# Nanobody variants against a putative gamma-glutamylcyclotransferase

The target was a putative gamma-glutamylcyclotransferase from Planctomycetia.

Target sequence: MNLFTYGTLMFPEVWQRISIDEFPAQPASLRGYEIYYVKGALYPGIIRTDRDSVVSGLLYVGLDEDTLFELDTYESSFYKRIPVVALTADGTEQECHAYTVPDSRRDLLTDRHWDAVRFRENELEKYLKG

Starting nanobody, numbered sequentially: EVQLVESGGRLVRTGGSLRLSCAASGDTDSINIVGWFRQAPGKEREVVAEIFRDGGTTWHADFVKGRFTISRDNAKNTVYLQMNSLKPEDTAVYYCAAIGKNAYGPKPSHWGQGTQVTVSS

Computed backbone of the complex, before any changes:
């Protein structure tokens, strides 16, 4: 199964703490979503929103069932892992899954956009220590 | 270090009410989310409800919506689970758990020892 990641799972330092296996990954994007901090957290959530919004991330391919179980354990119960279509750099649409915040639960997110560069530079070390 | 102590579990009749308490101590500033979980005999542990640090953002599992309410008293560092309209299938050991601000995701980092709730027919 393929997984589109957009947050902390894009970083090898985080992934290695959750899964013993490595999977091929490539840059990808997801249309129709916006990314925000989860309230009180350093990690983000994505939620369905305005059609002209795009979230950048990584598409992991060929995940097995044991790895998916580990990831589902890592992610909070308020995320839903749902089918989505990611766009790879060559313009190919790829059916995959992503962890999303349900449309009805925007209240779980702040108004602050989450940014991967800021996270790596300023927040990743705190995140790994926590 | 964070310590969590549950209390309030007891025997109640079907249709009754009960309030569970989870007192937190130690490094409570590190806690973002406190959750109530339950485990019935022979079943897997399942999340019941969660409350965020802001005190107003909550989540409840569908099987308890309208019957159970999670809340917190910040002055006492205590999280409550008000359980109404109790059914025999609510019989379980109830655990509270803490999820930190900086954890490797939203996984609970500390668990209490549990409190038994028994609902008789």

All structures and effects on binding came from a prediction model and are presumably sensible estimates, but none was measured.

## P106F

The P106F mutant was predicted to bind more weakly than the starting nanobody, which remained the template (the best design so far). The edit replaced a rigid CDR3 proline with a large aromatic residue. Neither design could be placed reliably on the target, so no contacts explained the difference.

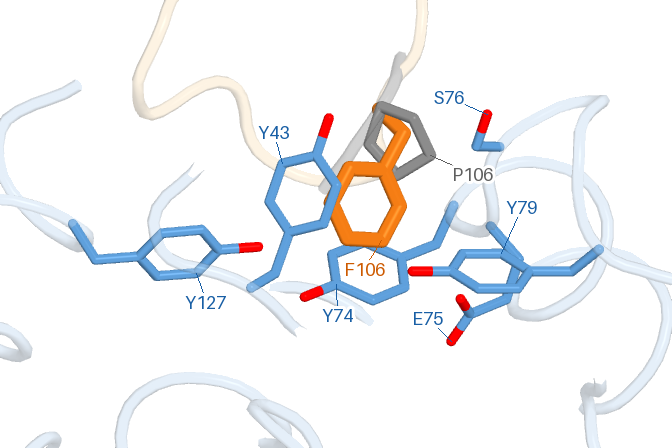
P106F near target Y43, Y74, E75 and Y79, with the old side chain gray, the new one orange and target residues blue. Each close-up shows one of several predicted models, with close polar atoms joined by dashes; a bond that most other predictions lack is treated as absent in the text.

## I33L+D54S+G105V

I33L+D54S+G105V underperformed the template in silico. It reshaped a hydrophobic CDR1 side chain, removed a CDR2 charge and put a branched residue in place of a CDR3 glycine. Valine may have restricted the loop, but the binding mode stayed uncertain.

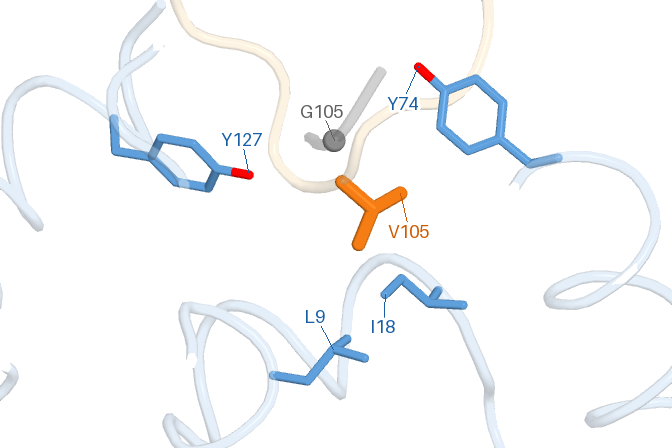
G105V with target L9, I18, Y74 and Y127.

## Y104R+G105S+P106L

Weaker binding was predicted for Y104R+G105S+P106L. This stretch of CDR3 traded an aromatic ring for a positive charge and lost both glycine and proline, residues that strongly influence how a loop turns. No dependable complex emerged to show which change mattered.

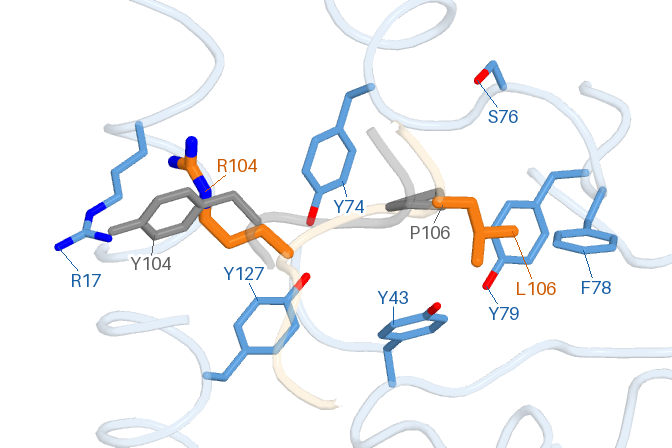
Y104R and P106L among target R17, Y43, Y74, F78, Y79 and Y127.

## F52D+T57Y+Y104Q

The F52D+T57Y+Y104Q mutant also underperformed in silico. Aromatic residues in CDR2 and CDR3 became polar, while binder position 57 gained a ring. Losing hydrophobic surface at 52 and 104 may have hurt, although there were no trustworthy contacts to support this.

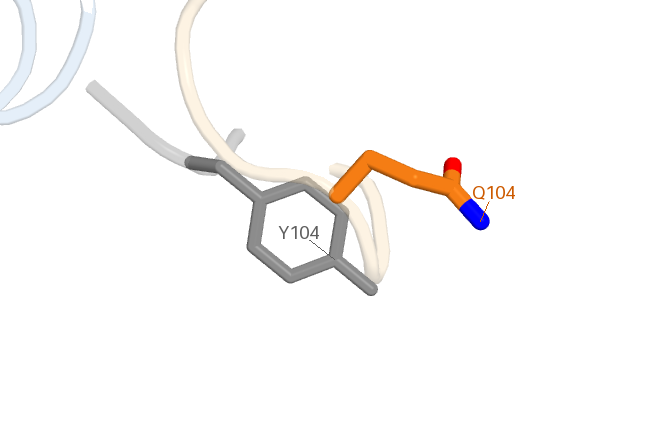
Y104Q on superposed binders, with no target residue close enough to draw.

## N32D+K101T+P106F

Together, N32D+K101T+P106F weakened predicted binding. The edits made CDR1 and CDR3 more negative and again replaced the binder's P106. The mutant's orientation was unresolved, but P106F had been unfavorable alone and plausibly contributed.

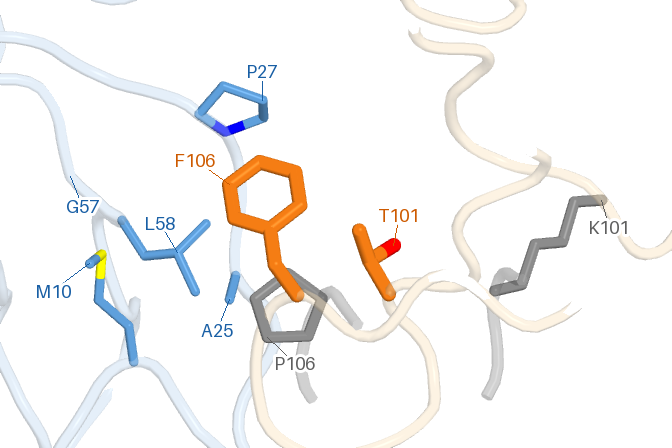
P106F and K101T on superposed binders, with target M10, A25, P27, G57 and L58.

## Y104W

Y104W performed about as well as the template in silico and was not carried forward. It did yield a defined complex, in which the CDR3 tryptophan lay against target V14, R17, I18, Y74, Y127 and L128. This largely hydrophobic, helical patch appeared able to house a large ring, though the contacts did not explain why no gain followed.

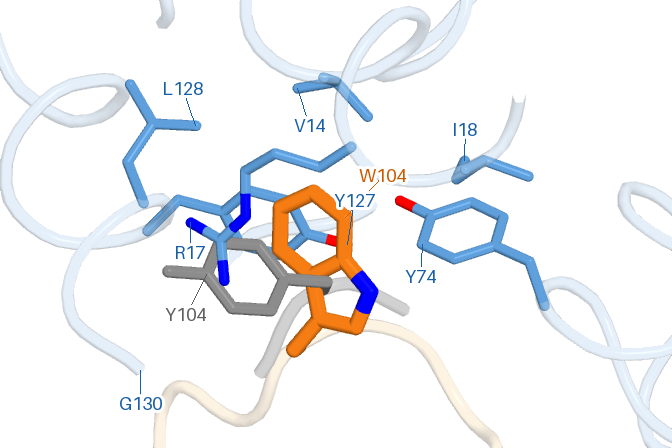
Y104W with target V14, R17, I18, Y74, Y127 and L128.

## T58Y

With T58Y, the nanobody was predicted to bind more weakly. A small, branched CDR2 residue became a bulky aromatic one. Neither mutant nor template docked convincingly, leaving the cause unknown.

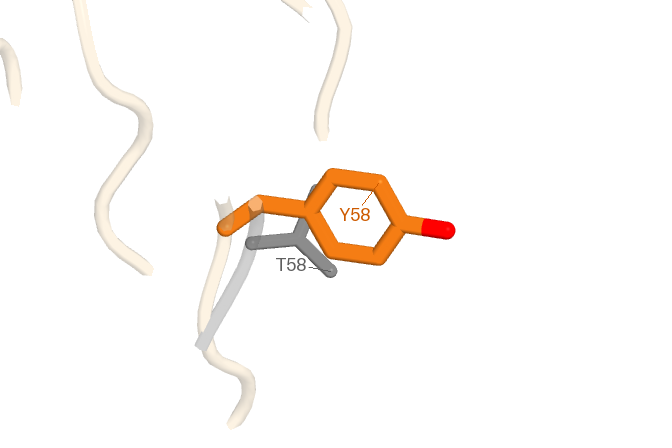
T58Y, with no target residue near enough to be shown.

## F52Y+K101L+G105L

F52Y+K101L+G105L underperformed in silico. It added a hydroxyl to the CDR2 ring and introduced leucines into CDR3, without settling the binding mode. Like the earlier mutants lacking binder G105, it carried other edits, so the glycine's role was not isolated.

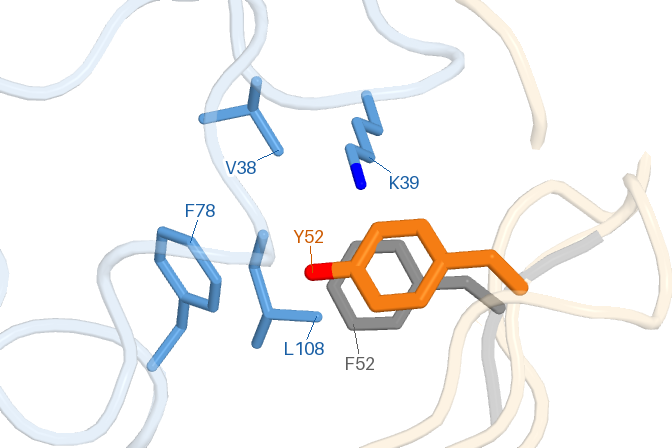
F52Y beside target V38, K39, F78 and L108.

## F52P+T57R+Y104Q

The prediction for F52P+T57R+Y104Q was again weaker binding. CDR2 gained a positive charge and a proline, which can disrupt a strand, while CDR3 lost its tyrosine ring. The modelled complex was too uncertain to interpret.

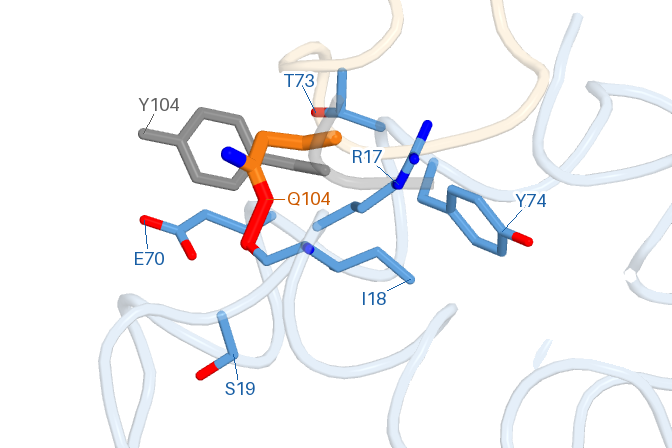
Y104Q on superposed binders, with target R17, I18, S19, E70, T73 and Y74.

## Y104L

Y104L was predicted to bind more tightly and became the template. Whereas the starting nanobody had no settled placement, this mutant rested its CDR3 leucine against target L42, E123, K126 and Y127. Leucine probably suited the nonpolar surface formed by L42, the Y127 ring and the aliphatic stems of the charged residues. This patch was mostly distinct from the one tryptophan had occupied.

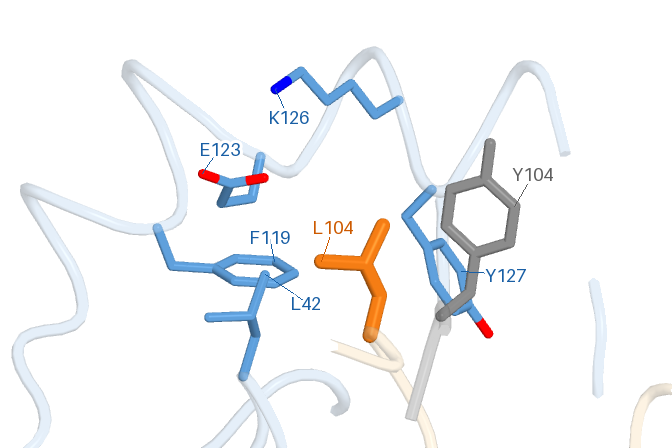
Y104L on superposed binders, with target L42, F119, E123, K126 and Y127.

## N102Y+A103S+L104Y

N102Y+A103S+L104Y underperformed the new template by a wide margin in silico. In the template, binder N102 and A103 formed backbone-to-backbone hydrogen bonds with target G40 and L42, respectively, next to the packing made by binder L104. The mutant no longer had a well-defined interface. Reverting the favorable leucine probably contributed, but this mutant could not separate the edits.

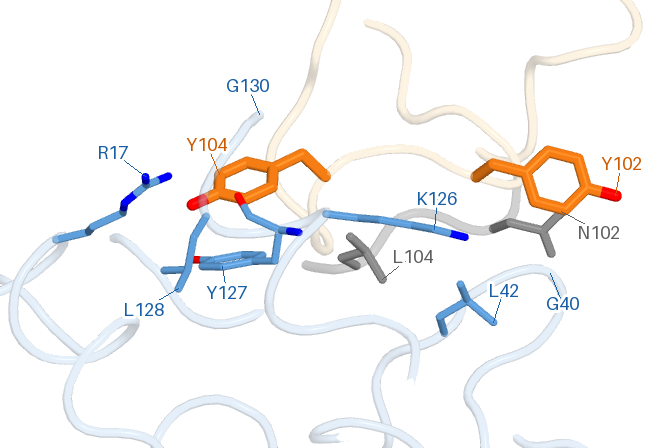
L104Y and N102Y on superposed binders, with target R17, G40, L42, K126, Y127 and L128.

## N102Y

On its own, N102Y was predicted to bind far more weakly. The binder's asparagine had leaned on target L42 while its backbone bonded to target G40, and with tyrosine no reliable complex remained. The larger ring may not have fitted the CDR3 arrangement of this template, which was retained.

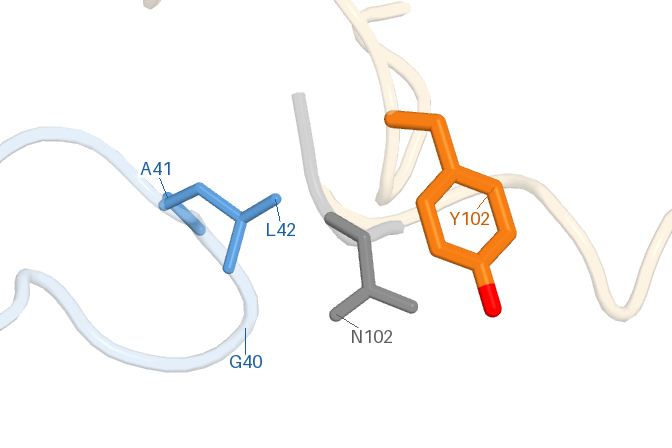
N102Y on superposed binders, beside target G40, A41 and L42.

## I33M+F52L+L104Y

I33M+F52L+L104Y greatly outperformed the template in silico and replaced it. The nanobody shifted on the target. Binder Y104 reached the patch seen with tryptophan, packing against target V14, R17, Y74, Y127 and L128 and hydrogen bonding to the V14 backbone. Tyrosine seemed well matched to this site, offering a ring for the hydrophobic surface and a hydroxyl for the main chain.

In CDR1, I33 had only grazed target Y43, whereas M33 lay against target F78. In CDR2, F52 had contacted target V38, K39, F78 and L108, of which the smaller L52 kept K39 and L108. Elsewhere, binder E50 gained a salt bridge to target R105, binder T57 met target D107, and binder W59 left target S77 to hydrogen bond with S104. Binder E44 lost its contact with target F69, and binder T58 its backbone hydrogen bond to target R105.

Because L104Y restored the starting residue, the advantage over the start belonged to I33M, F52L or both. They may have let CDR2 sit in a way that also accommodated Y104.

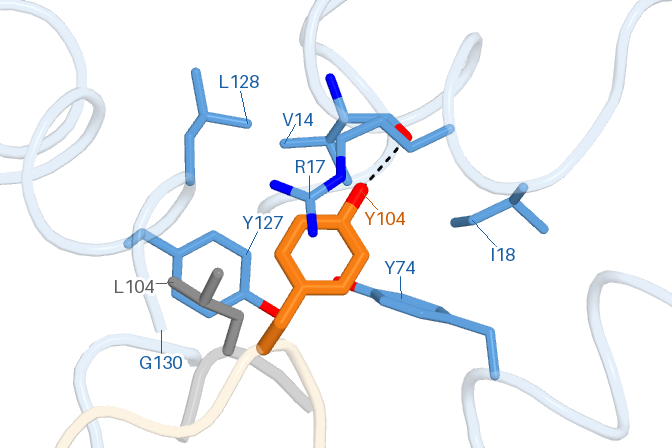
L104Y on superposed binders, with target V14, R17, I18, Y74, Y127 and L128.

## G55D+N102Y+A103S

Tighter binding was predicted for G55D+N102Y+A103S, and all three edits entered the template. Binder G55 had made no lasting contact, but D55 formed a salt bridge with target K39. Binder N102 had rested only on target K126, whereas Y102 also covered target G40, A41 and L42 and made a main-chain hydrogen bond with G40. Binder S103, like the alanine before it, merely brushed target Y43, Y127 and G130.

The charge pair and the broader packing were both plausible sources of the gain. N102Y had been strongly unfavorable earlier, so either the shifted interface made room for the ring or the accompanying edits compensated for it.

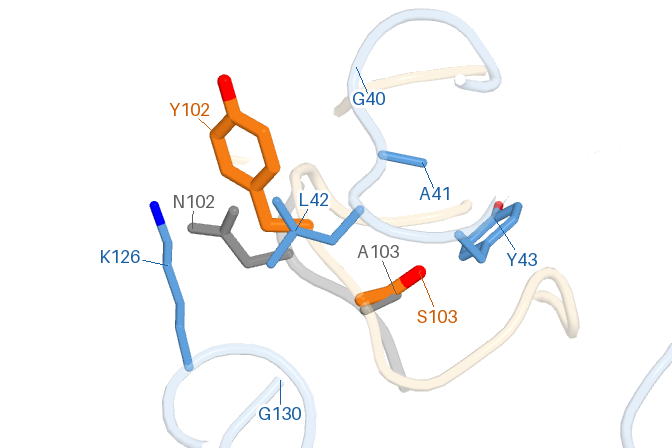
N102Y and A103S with target G40, A41, L42, Y43, K126 and G130.

## N32W+E50Q+S103I

The N32W+E50Q+S103I mutant was predicted to bind much more weakly, and its placement became uncertain. Binder N32 had hydrogen bonded to the backbone of target K39 and sat against G40, a close polar fit that tryptophan was unlikely to reproduce. E50Q removed the charge that paired with target R105, and S103I added bulk between the binder's CDR3 tyrosines. Any of these could have been responsible.

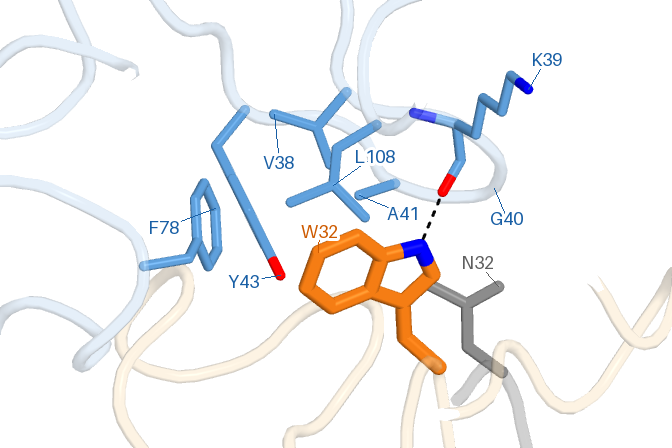
N32W among target V38, K39, G40, A41, Y43, F78 and L108.

## T57Y+W59L+K107N

In silico, T57Y+W59L+K107N underperformed severely. Binder T57 had hydrogen bonded to target K39 and touched D107, while binder W59 had bonded to target S104 and lain across S104 and R105. In CDR3, K107 had rested on target T73. The mutant gave no credible complex. Tyrosine may have crowded position 57, leucine lacked the indole's breadth and hydrogen-bond donor, and asparagine lacked lysine's reach, but their separate costs were unknown.

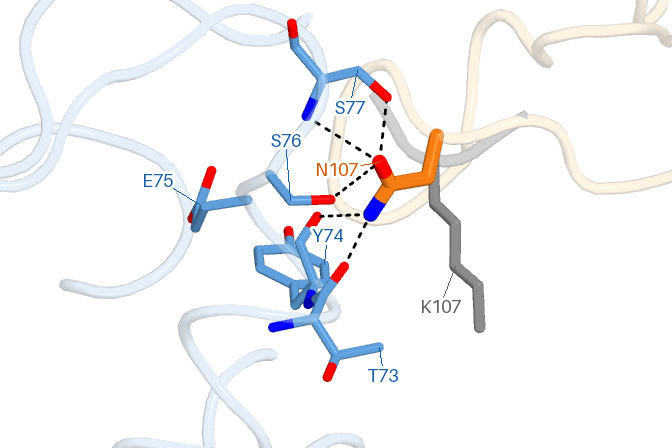
K107N near target T73, Y74, E75, S76 and S77.

## M33L+P106Y+K107Y

M33L+P106Y+K107Y sharply weakened predicted binding and left the interface undefined. Binder P106 had nestled among target Y43, E75, F78 and Y79, an aromatic-rich site suited to proline's compact ring. Tyrosine may have overfilled it or altered the loop, consistent with the earlier P106F result. Binder M33 had by now only skimmed target F78, and binder K107 had contacted target T73, but neither of those edits could be ruled out.

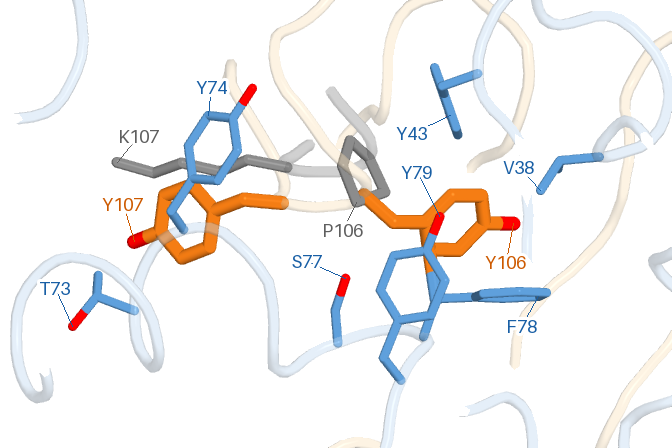
P106Y and K107Y with target Y43, T73, Y74, S77, F78 and Y79.

## M33R+Y102N+K107G

M33R+Y102N+K107G underperformed in silico and was not kept, although its complex remained well defined. Binder R33 lay against target F78, which methionine had scarcely reached. Binder N102 retained the backbone bond to target G40, showing that this bond did not require tyrosine, but its packing shrank to target L42 alone. Binder G107 gave up the contact with target T73 and only grazed Y74 and S76. Reduced CDR3 packing was a plausible cause, as was placing arginine's charge beside a hydrophobic ring.

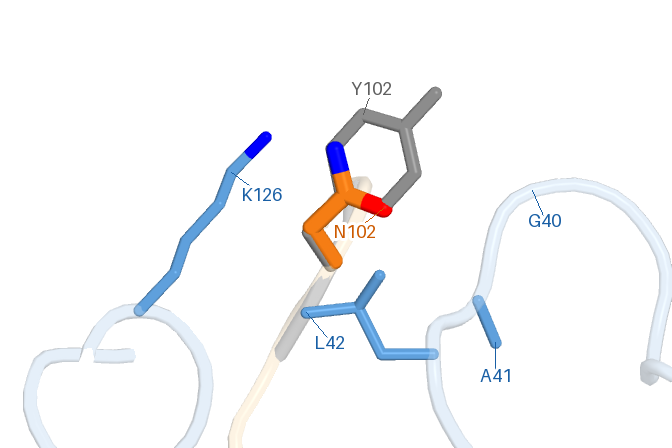
Y102N beside target G40, A41, L42 and K126.

## The final design and the target's preferences

The best design carried I33M+F52L+G55D+N102Y+A103S and was predicted to bind far more tightly than the start.

Final sequence: EVQLVESGGRLVRTGGSLRLSCAASGDTDSINMVGWFRQAPGKEREVVAEILRDDGTTWHADFVKGRFTISRDNAKNTVYLQMNSLKPEDTAVYYCAAIGKYSYGPKPSHWGQGTQVTVSS

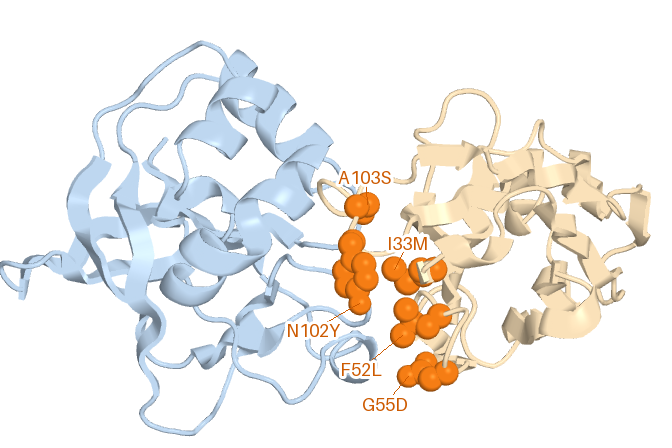
The whole complex, with the target pale blue, the binder pale orange and side chains that differ from the start as orange spheres.

The predictions favored a CDR3 that presented rings to the target's nonpolar surfaces. Binder Y104 occupied the patch around target V14, Y74, Y127 and L128, binder Y102 covered the target's G40–L42 loop, and the compact P106 fitted among target Y43, F78 and Y79. The backbone of binder G105 bonded to target Y127, and the long side chain of binder K107 reached target T73.

Around target K39 and R105, the predictions favored acidic and hydrogen-bonding partners: binder D55 and E50 for the salt bridges, small polar residues at 32 and 57, and tryptophan at 59. Methionine at binder position 33 with leucine at 52 accompanied this arrangement. Without that pair, leucine outperformed tyrosine at 104 in silico and tyrosine at 102 was harmful, so these preferences depended on their context.

The predictions argued against a large aromatic residue at binder position 106 and, in the starting design, tyrosine at 58. Less certainly, because the edits came in groups, they disfavored replacing the binder's G105, neutralizing E50, enlarging N32 or T57, and shortening W59 or K107.